# Shaping an antibody against an H-NS-like protein

The target is DNA-binding protein H-NS-like C-terminal domain-containing protein: MATYKQLVAEKAALEAKLVEARATEVAGVIEQIQTLMAEYELTVDDLAPRRRRGRPAAGDKPKAAAKEKASLPAKYMDPKTGATWTGRGRAPAWLGKNRDKFLIPEA

The starting binder is an antibody Fv: VH: QVQLQESGPGLVKPSETLSLTCTVSGFSVSNAVIHWVRQAPGKGLEWLGVINGKGVAAYNTPFTSRLTISVDTSKNQFSLKLSSVTAADTAVYYCARKDRDDNVHWGQGTLVTVSS VL: EIVLTQSPDFQSVTPKEKVTITCRASQSVESDLHWYQQKPDQSPKLLIKHASTLVSGIPSRFSGSGSGTDFTLTINSLEAEDAATYYCQQDYILLNTFGQGTKLEIK

A model of the two together, with the target as the first chain:
């Protein structure tokens, strides 16, 4: 028969494992999403539900015209994860303050 | 189990192109970060460049005009080509995989001798 | 380019003694400084990552310290198997560099 103290310890251990597992799984999914967003030059605004239907087009300027689906070359790379960024759109969080650290030298 | 194995010709004549292959297993090639490092006999380690699983590469400055690093995910292979070689390019060449926890797995290295 | 300068270039050491190897960076690399061991005819082996984190499976007699520009690898109570060449490496910027190496021999 498990003691009360044993059950409390097992519950705490399981909760710690659950937090760690969820953190790992979510991080992997976020990385995949960020990779796809960079590849197709999507922003968070592009993913938002279209709840602005009734709003006047205050930004009558279209987003920069959708380019033909040519991908831009990467300008920055995170050597720890292999994530890349073209230098356009919202800067990824992994760049931090000193983006020169991740700059791919031009040939 | 993570494995990297370098292979190449062993001997290359001056002015020709050195070509090496790093065959890998035990990890996702599409999410991998692979570094290339060389070591001339009796000398220290020299970093050559890095590539991700999508084929985006960066090179050490002295090599930007001569060095190409590439990936073929269907073959689980990374490749290095160094053009216009001289005796100074004689070295053991390594590929190394860095994971997201900054652990590193090295190949055993392959010696390339540049000699006429 | 970030230059790493190791000291000493060479040291002959009696077993059981404490060994200290230094690495100085030409500019701050924060804690992105790693230590490798290389024995003759072998690939480099990572000992310490992020200045002070011991890699799993590495004996506890190895330790690292420092941040910014000045770093130290310490071997407490040297074993015969520790005869090797030791390198520091920075990956603070995309273009990695290695120190010139420190060769340890056993008397």
């Amino acid at each position: 028969m498990a003691t009360y103290k044993q059950l409390v310890a097992e519950k705490a251990a399981l909760e710690a494992k659950l937090v760690e597992a969820r953190a790992t799984e979510v991080a992997g999914v976020i990385e995949q999403i960020q990779t796809l967003m960079a590849e197709y030059e999507l922003t968070v605004d592009d993913l938002a539900p279209r709840r602005r239907r009734g709003r006047p087009a205050a930004g009558d300027k279209p987003k920069a015209a959708a380019k033909e689906k040519a991908s831009l070359p990467a300008k920055y790379m995170d050597p720890k994860t292999g994530a890349t960024w073209t230098g356009r759109g919202r800067a990824p969080a992994w760049l931090g303050k000193n983006r020169d650290k991740f700059l791919i030298p031009e040939a | 189990q993570v494995q990297l194995q370098e292979s190449g010709p062993g001997l290359v004549k001056p002015s020709e192109t050195l070509s090496l292959t790093c065959t890998v297993s035990g990890f996702s090639v599409s999410n991998a970060v692979i570094h290339w490092v060389r070591q001339a006999p009796g000398k220290g380690l020299e970093w050559l460049g890095v590539i991700n699983g999508k084929g985006v590469a960066a090179y050490n400055t002295p090599f930007t005009s001569r060095l190409t690093i590439s990936v073929d995910t269907s073959k689980n292979q990374f490749s290095l080509k160094l053009s216009s070689v001289t005796a100074a390019d004689t070295a053991v060449y390594y590929c190394a995989r860095k994971d997201r926890d900054d652990n590193v797995h090295w190949g055993q290295g392959t010696l390339v001798t540049v000699s006429s | 380019e970030i230059v790493l300068t190791q000291s000493p270039d060479f040291q002959s050491v009696t077993p059981k003694e404490k060994v200290t190897i230094t690495c100085r960076a030409s500019q701050s690399v924060e804690s992105d400084l790693h230590w490798y061991q290389q024995k003759p005819d072998q690939s480099p082996k990572l000992l310490i990552k992020h200045a002070s984190t011991l890699v799993s499976g590495i004996p506890s007699r190895f330790s690292g310290s420092g941040s910014g520009t000045d770093f130290t690898l310490t071997i407490n109570s040297l074993e015969a198997e520790d005869a090797a060449t030791y390198y520091c490496q920075q990956d603070y910027i995309l273009l990695n560099t290695f120190g010139q190496g420190t060769k340890l021999e056993i008397k």

The site includes target strand residues Met77, Gly82 and Thr84, the loop from Pro79 to Thr81, helical Lys101 and Phe102, and the following loop with Ile104 and Pro105. Binder residues are labelled heavy or light and numbered sequentially along each chain. All structures and binding effects here are computed, not measured.

## Step 1

What does heavy Asn31Thr with light Ile93Arg do? Heavy Asn31 in CDR-H1 grazes target Thr81, while light Ile93 in CDR-L3 rests against target Lys101.

Prediction: Binding is tighter, and this design becomes the running best. Both new residues keep the old contacts, and heavy Val56 now reaches target Met77. The contacts do not clearly explain the gain or assign it to either mutation.

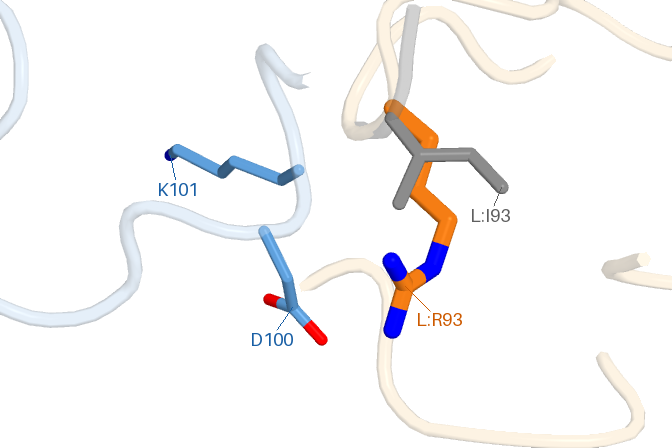
Light Ile93Arg near target Asp100 and Lys101, with the old side chain gray, the new one orange and target residues blue. These views use one predicted model apiece and draw its polar contacts as dashes; some don't hold up in repeat predictions, and the text doesn't count them.

## Step 2

How does heavy Ala57Ile/Asp99Gln/Asp102Val fare? Heavy Ala57 brushes target Ile104. In CDR-H3, Asp99 grazes target Lys80 and Asp102 forms a salt bridge with it.

Prediction: The variant is predicted to bind more weakly and is dropped. The binder shifts, and heavy Val102 has no lasting partner. Removing acids near target Lys80 may be costly, even though light Asp32 takes up a salt bridge there.

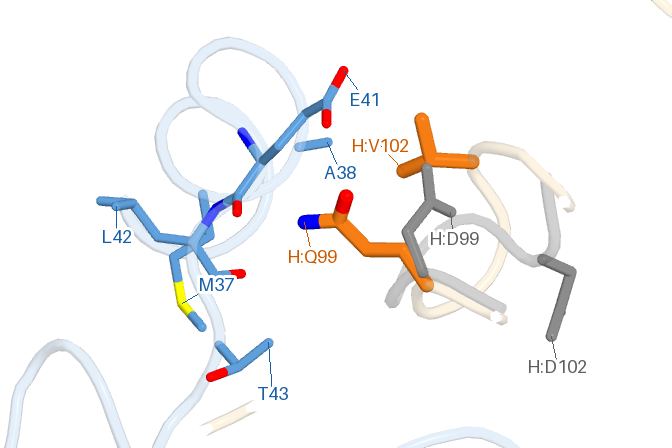
Heavy Asp99Gln/Asp102Val, with target Met37, Ala38, Glu41, Leu42 and Thr43.

## Step 3

What follows from heavy Val33Gly/Asp99Leu with light Leu94Phe? Heavy Val33 lies against target Pro79 and Thr81, and heavy Asp99 skims target Lys80. Light Leu94 nestles among target Met77, Pro79, Phe102 and Ile104, with a backbone hydrogen bond to target Lys101.

Prediction: Weaker binding is expected, so the running best stands. The complex cannot be placed reliably. Lost valine packing or crowding by phenylalanine could contribute.

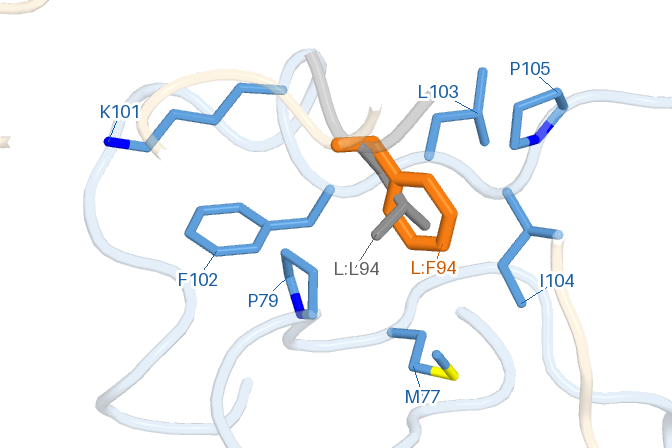
Light Leu94Phe among target Met77, Pro79, Phe102 and Ile104.

## Step 4

Does heavy Asp101Asn matter? This CDR-H3 aspartate makes no lasting contact with the target.

Prediction: Binding is about the same, and the mutation is not kept. Asparagine also finds no partner, and heavy Val56 loses touch with target Met77. The charge here seems to matter little.

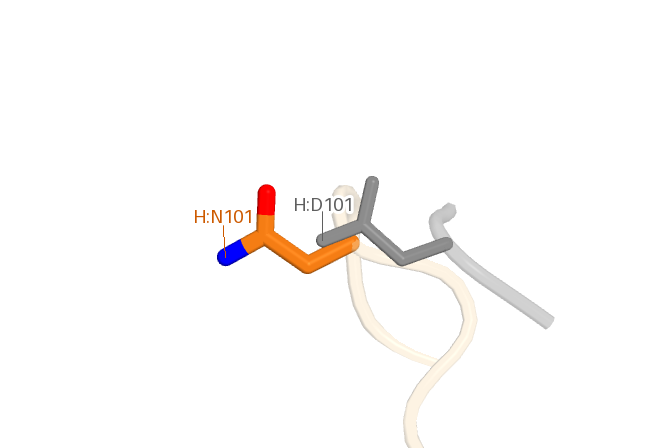
Heavy Asp101Asn, with no target residue near enough to draw.

## Step 5

What happens with heavy Lys54Tyr/Ala57Phe and light Tyr92Trp? In CDR-H2, Lys54 has no steady partner and Ala57 brushes target Ile104. Light Tyr92 hydrogen-bonds to target Asn98 and leans on target Lys101.

Prediction: This design is predicted to bind more weakly and is set aside. No dependable arrangement emerges. The larger rings may fit poorly, and tryptophan lacks tyrosine's hydroxyl, but these effects cannot be separated.

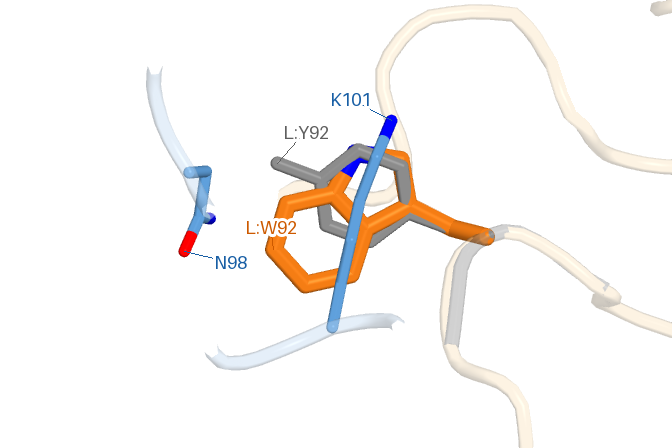
Light Tyr92Trp beside target Asn98 and Lys101, overlaid on the earlier pose.

## Step 6

What about heavy Arg100Pro with light Asp32Arg? Heavy Arg100 in CDR-H3 contacts target Thr81, and light Asp32 in CDR-L1 just reaches target Lys101.

Prediction: Modelled binding weakens, and neither mutation is kept. The binder's placement is uncertain. One possibility is that a positive charge replacing an acid repels the target's lysines.

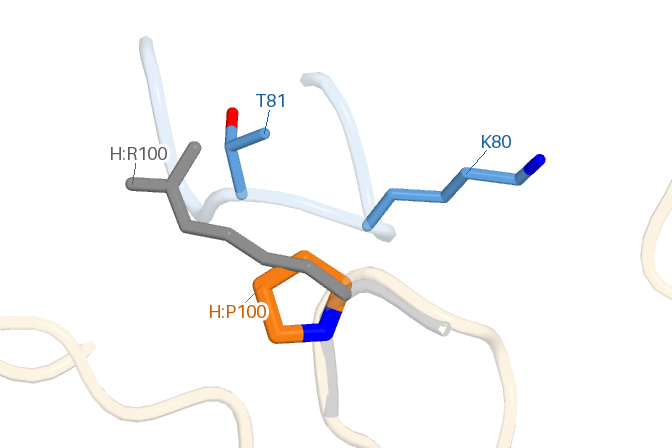
Heavy Arg100Pro near target Lys80 and Thr81, overlaid on the earlier pose.

## Step 7

How does heavy Thr31Ile/Asn52Tyr/Asp102Glu compare? Heavy Thr31 grazes target Thr81, and heavy Asp102 pairs with target Lys80. Heavy Asn52 in CDR-H2 sits against target Met77 and Gly82, hydrogen-bonding to the glycine backbone.

Prediction: It is predicted to bind far more weakly and is discarded. With no trustworthy structure, the cause is open, though tyrosine may be unable to reproduce asparagine's close approach to the target backbone.

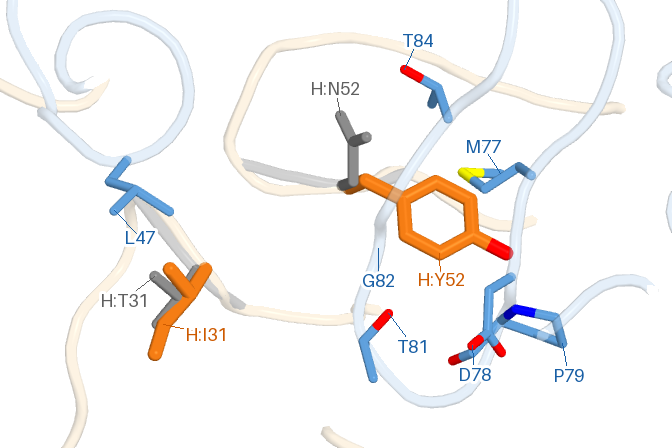
Heavy Thr31Ile/Asn52Tyr near target Met77, Thr81 and Gly82, overlaid on the earlier pose.

## Step 8

What comes of heavy Ser30Tyr/Val56Trp with light Leu94Arg? Heavy Ser30 has no stable contact, and heavy Val56 touches target Ala74, Met77 and Thr84. Light Leu94 occupies the hydrophobic patch around target Phe102.

Prediction: Computed binding is far weaker, leaving the running best in place. The pose is unresolved. Burying arginine's charge among nonpolar residues is a plausible cost, as is tryptophan's bulk.

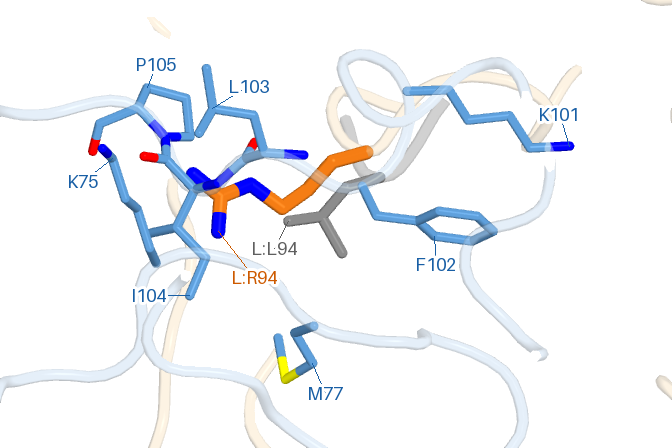
Light Leu94Arg near target Met77, Phe102 and Ile104, overlaid on the earlier pose.

## Step 9

What does light Tyr92Asp do alone? The CDR-L3 tyrosine hydrogen-bonds to target Asn98 and lies along target Lys101.

Prediction: The variant is predicted to bind more tightly and becomes the running best. Aspartate gives up the hydrogen bond but stays against target Lys101 and forms a salt bridge with it. Light Glu30 also pairs with that lysine. These attractions probably outweigh the positive charge of light Arg93, now close by.

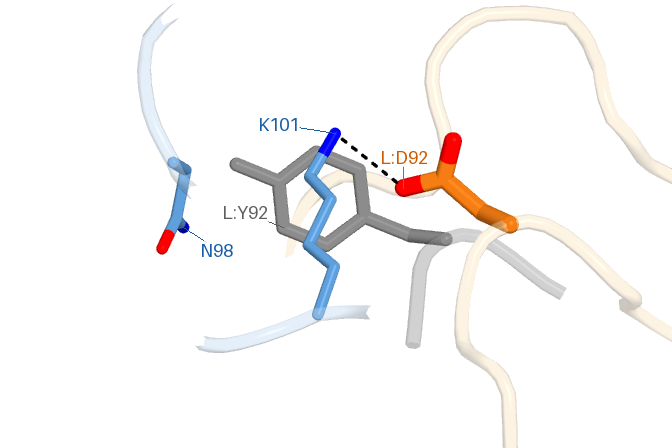
Light Tyr92Asp with target Asn98 and Lys101.

## Step 10

How does light Leu94Trp fare? The leucine contacts target Met77, Pro79, Phe102 and Ile104.

Prediction: Much weaker binding is expected, so leucine stays. No reliable complex is obtained. Tryptophan is also hydrophobic, but its rigid double ring is probably too large for this space.

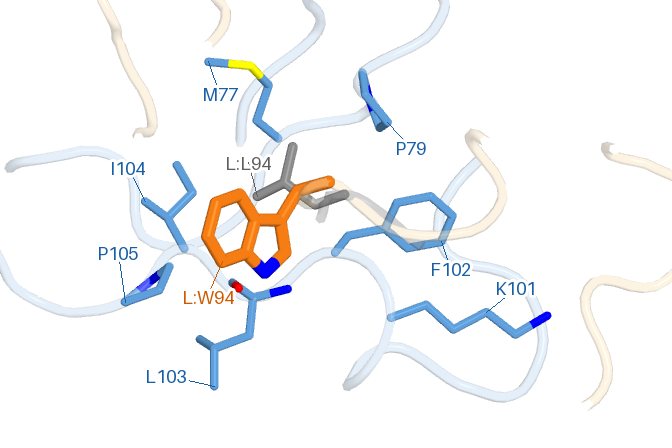
Light Leu94Trp among target Met77, Pro79, Phe102 and Ile104.

## Step 11

How does light Leu94Ile fare? It replaces the same leucine, on the same hydrophobic patch, with an isomer.

Prediction: The design is predicted to bind far more weakly and is not kept. Isoleucine retains the contacts and the backbone hydrogen bond, and even adds target Leu103, so the contacts do not explain the loss. Branching nearer the backbone may strain the fit.

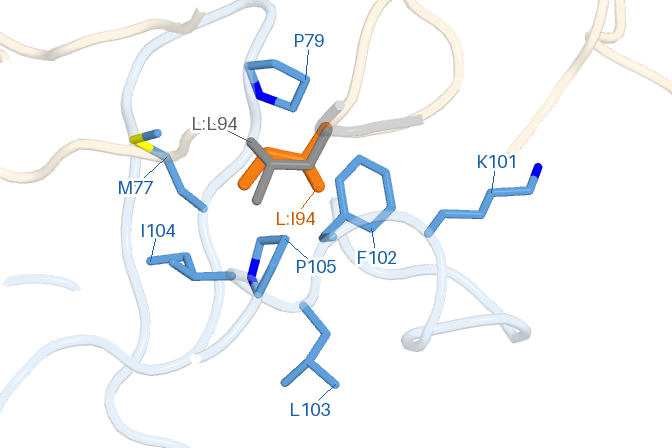
Light Leu94Ile with target Met77, Pro79, Phe102, Leu103 and Ile104.

## Step 12

What follows from light Arg93Ser/Leu94Phe/Leu95Pro? These CDR-L3 residues touch target Lys101, the hydrophobic patch and target Pro105, respectively.

Prediction: Modelled affinity falls sharply, and the running best stands. The binder has no well-defined placement. Losing light Leu94 is a likely contributor, given the single mutations there, and proline may also distort the loop.

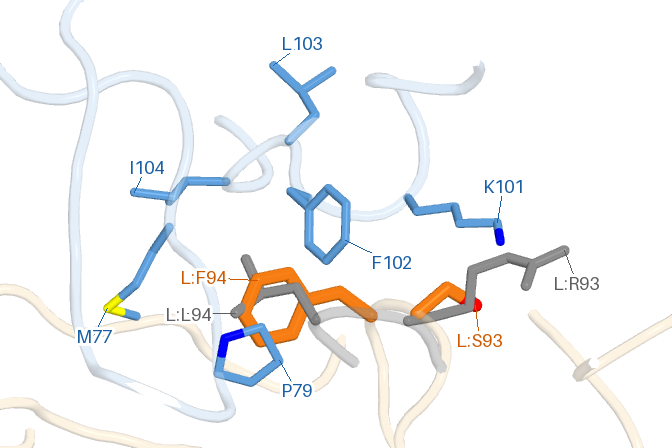
Light Arg93Ser/Leu94Phe near target Met77, Lys101 and Phe102, overlaid on the earlier pose.

## Step 13

What does heavy Asp102Glu do alone? The aspartate forms a salt bridge with target Lys80.

Prediction: Binding is tighter, and the mutation is carried forward. Glutamate itself only grazes target Lys80, but the binder shifts. Heavy His35 hydrogen-bonds to the backbone of target Pro79, heavy Val50 replaces heavy Val56 against target Met77, and heavy Lys98 meets target Lys80. The longer acid may help indirectly through this reseating.

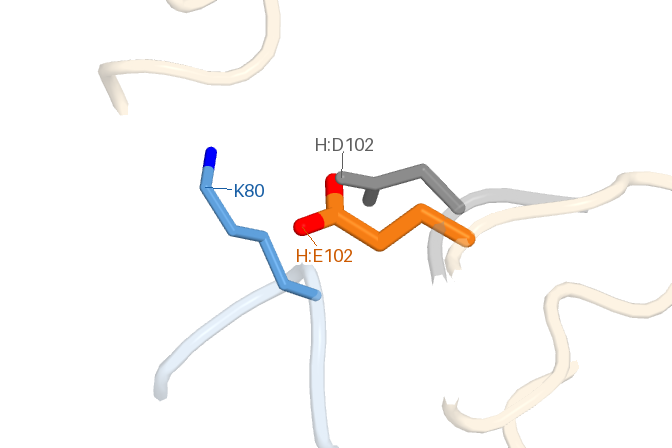
Heavy Asp102Glu beside target Lys80.

## Step 14

What happens with heavy Tyr59Ala/Arg100Pro and light Asp32Asn? Heavy Tyr59 and Arg100 skim target Pro105 and Thr35, respectively. Light Asp32 now has a salt bridge with target Lys80.

Prediction: The combination is predicted to bind more tightly and becomes the running best. The pose moves again. Heavy Ala59 still skims target Pro105, heavy Pro100 has no steady partner, and light Asn32 hydrogen-bonds to target Lys80, which loses a backbone hydrogen bond with light Asp91. Proline might stiffen CDR-H3, but no single mutation can be credited.

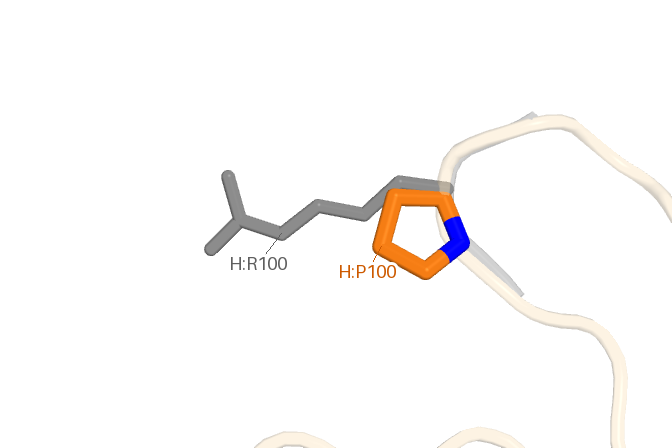
Heavy Arg100Pro, with no target residue close enough to show.

## Step 15

How does heavy Ala58Val/Glu102Asp with light Glu30Asp compare? Heavy Ala58 rests on target Ile104. Heavy Glu102 now forms a salt bridge with target Lys80, as light Glu30 does with target Lys101.

Prediction: Far weaker binding is expected, and the variant is dropped. Heavy Val58 and light Asp30 keep their contacts, but heavy Asp102 scarcely reaches target Lys80, which now lies near the like charge of heavy Lys98. Packing against target Pro79 and Ala74 also diminishes. The shorter heavy-chain acid may contribute, consistent with step 13.

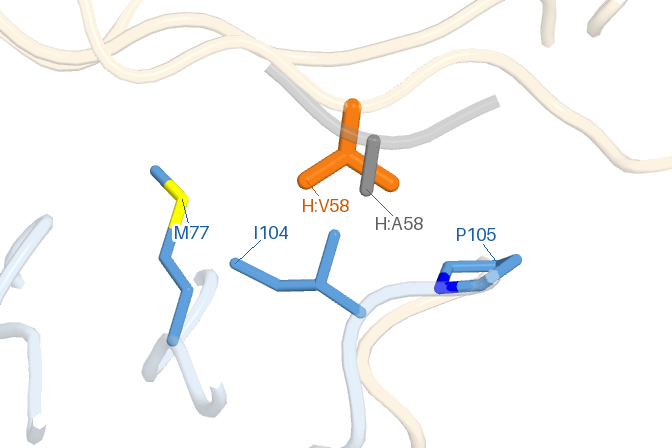
Heavy Ala58Val with target Met77, Ile104 and Pro105.

## Step 16

What does heavy Val56Ala change? This CDR-H2 valine sits against target Ala74 and Thr84.

Prediction: Computed binding is essentially unchanged, and valine is retained. Alanine only brushes target Met77 and Thr84, suggesting that the valine's packing adds little.

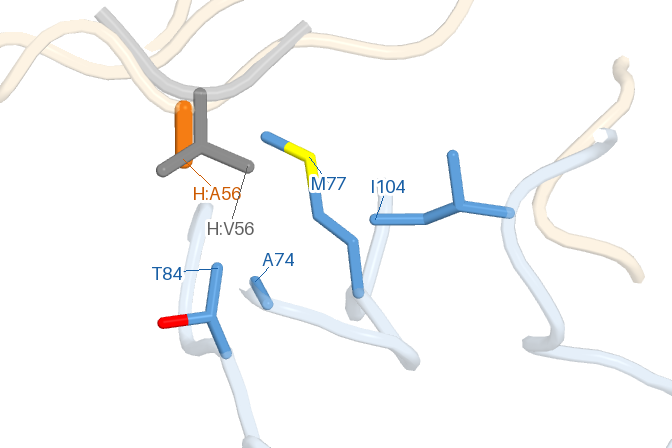
Heavy Val56Ala with target Ala74, Met77, Thr84 and Ile104.

## Step 17

What comes of light Arg93Ile? The arginine lies against target Lys101, bringing their positive charges close.

Prediction: The reversion is predicted to bind more weakly, so arginine stays. Isoleucine still touches target Lys101, but light Asp92 loses its packing there. Arginine may help position its neighbour despite the like charges.

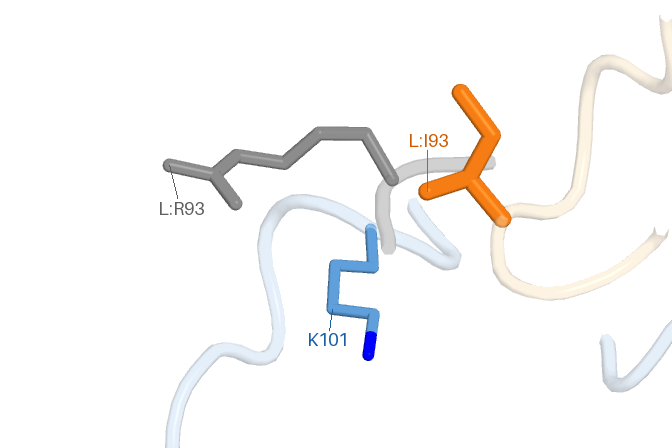
Light Arg93Ile beside target Lys101.

## What this target wants from a binder

The overall best design comes from step 14: VH: QVQLQESGPGLVKPSETLSLTCTVSGFSVSTAVIHWVRQAPGKGLEWLGVINGKGVAAANTPFTSRLTISVDTSKNQFSLKLSSVTAADTAVYYCARKDPDENVHWGQGTLVTVSS VL: EIVLTQSPDFQSVTPKEKVTITCRASQSVESNLHWYQQKPDQSPKLLIKHASTLVSGIPSRFSGSGSGTDFTLTINSLEAEDAATYYCQQDDRLLNTFGQGTKLEIK

It carries heavy Asn31Thr/Tyr59Ala/Arg100Pro/Asp102Glu and light Asp32Asn/Tyr92Asp/Ile93Arg. It is predicted to bind far more tightly than the start, with moderate confidence in the modelled interface.

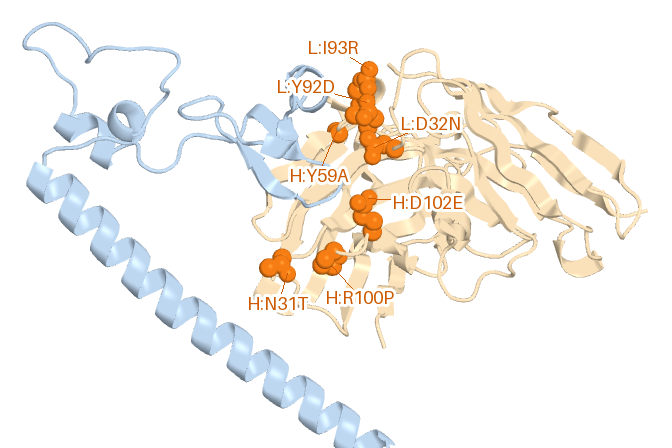
The whole final complex, with the target pale blue, the binder pale orange and mutated side chains as orange spheres.

The predictions favor a closely fitted hydrophobic anchor. Light Leu94 fills that role against target Met77, Pro79, Phe102 and Ile104, and even isoleucine is a poor substitute.

They also favor acidic or polar partners for the target's lysines. Light Asp92 and Glu30 engage target Lys101, while heavy Glu102 and light Asp91 and Asn32 surround target Lys80. Glutamate is preferred to aspartate at heavy 102. Charge alone is an incomplete guide, since arginine outperforms isoleucine at light 93.

Heavy His35 and Asn52 supply hydrogen bonds to the target backbone, though neither is tested alone. Heavy 56 tolerates alanine, and heavy 101 tolerates asparagine. The predictions argue against replacing light Leu94 and, more tentatively because the mutations come in groups, against stripping acids from heavy 99 and 102 or adding bulky aromatic rings to CDR-H2.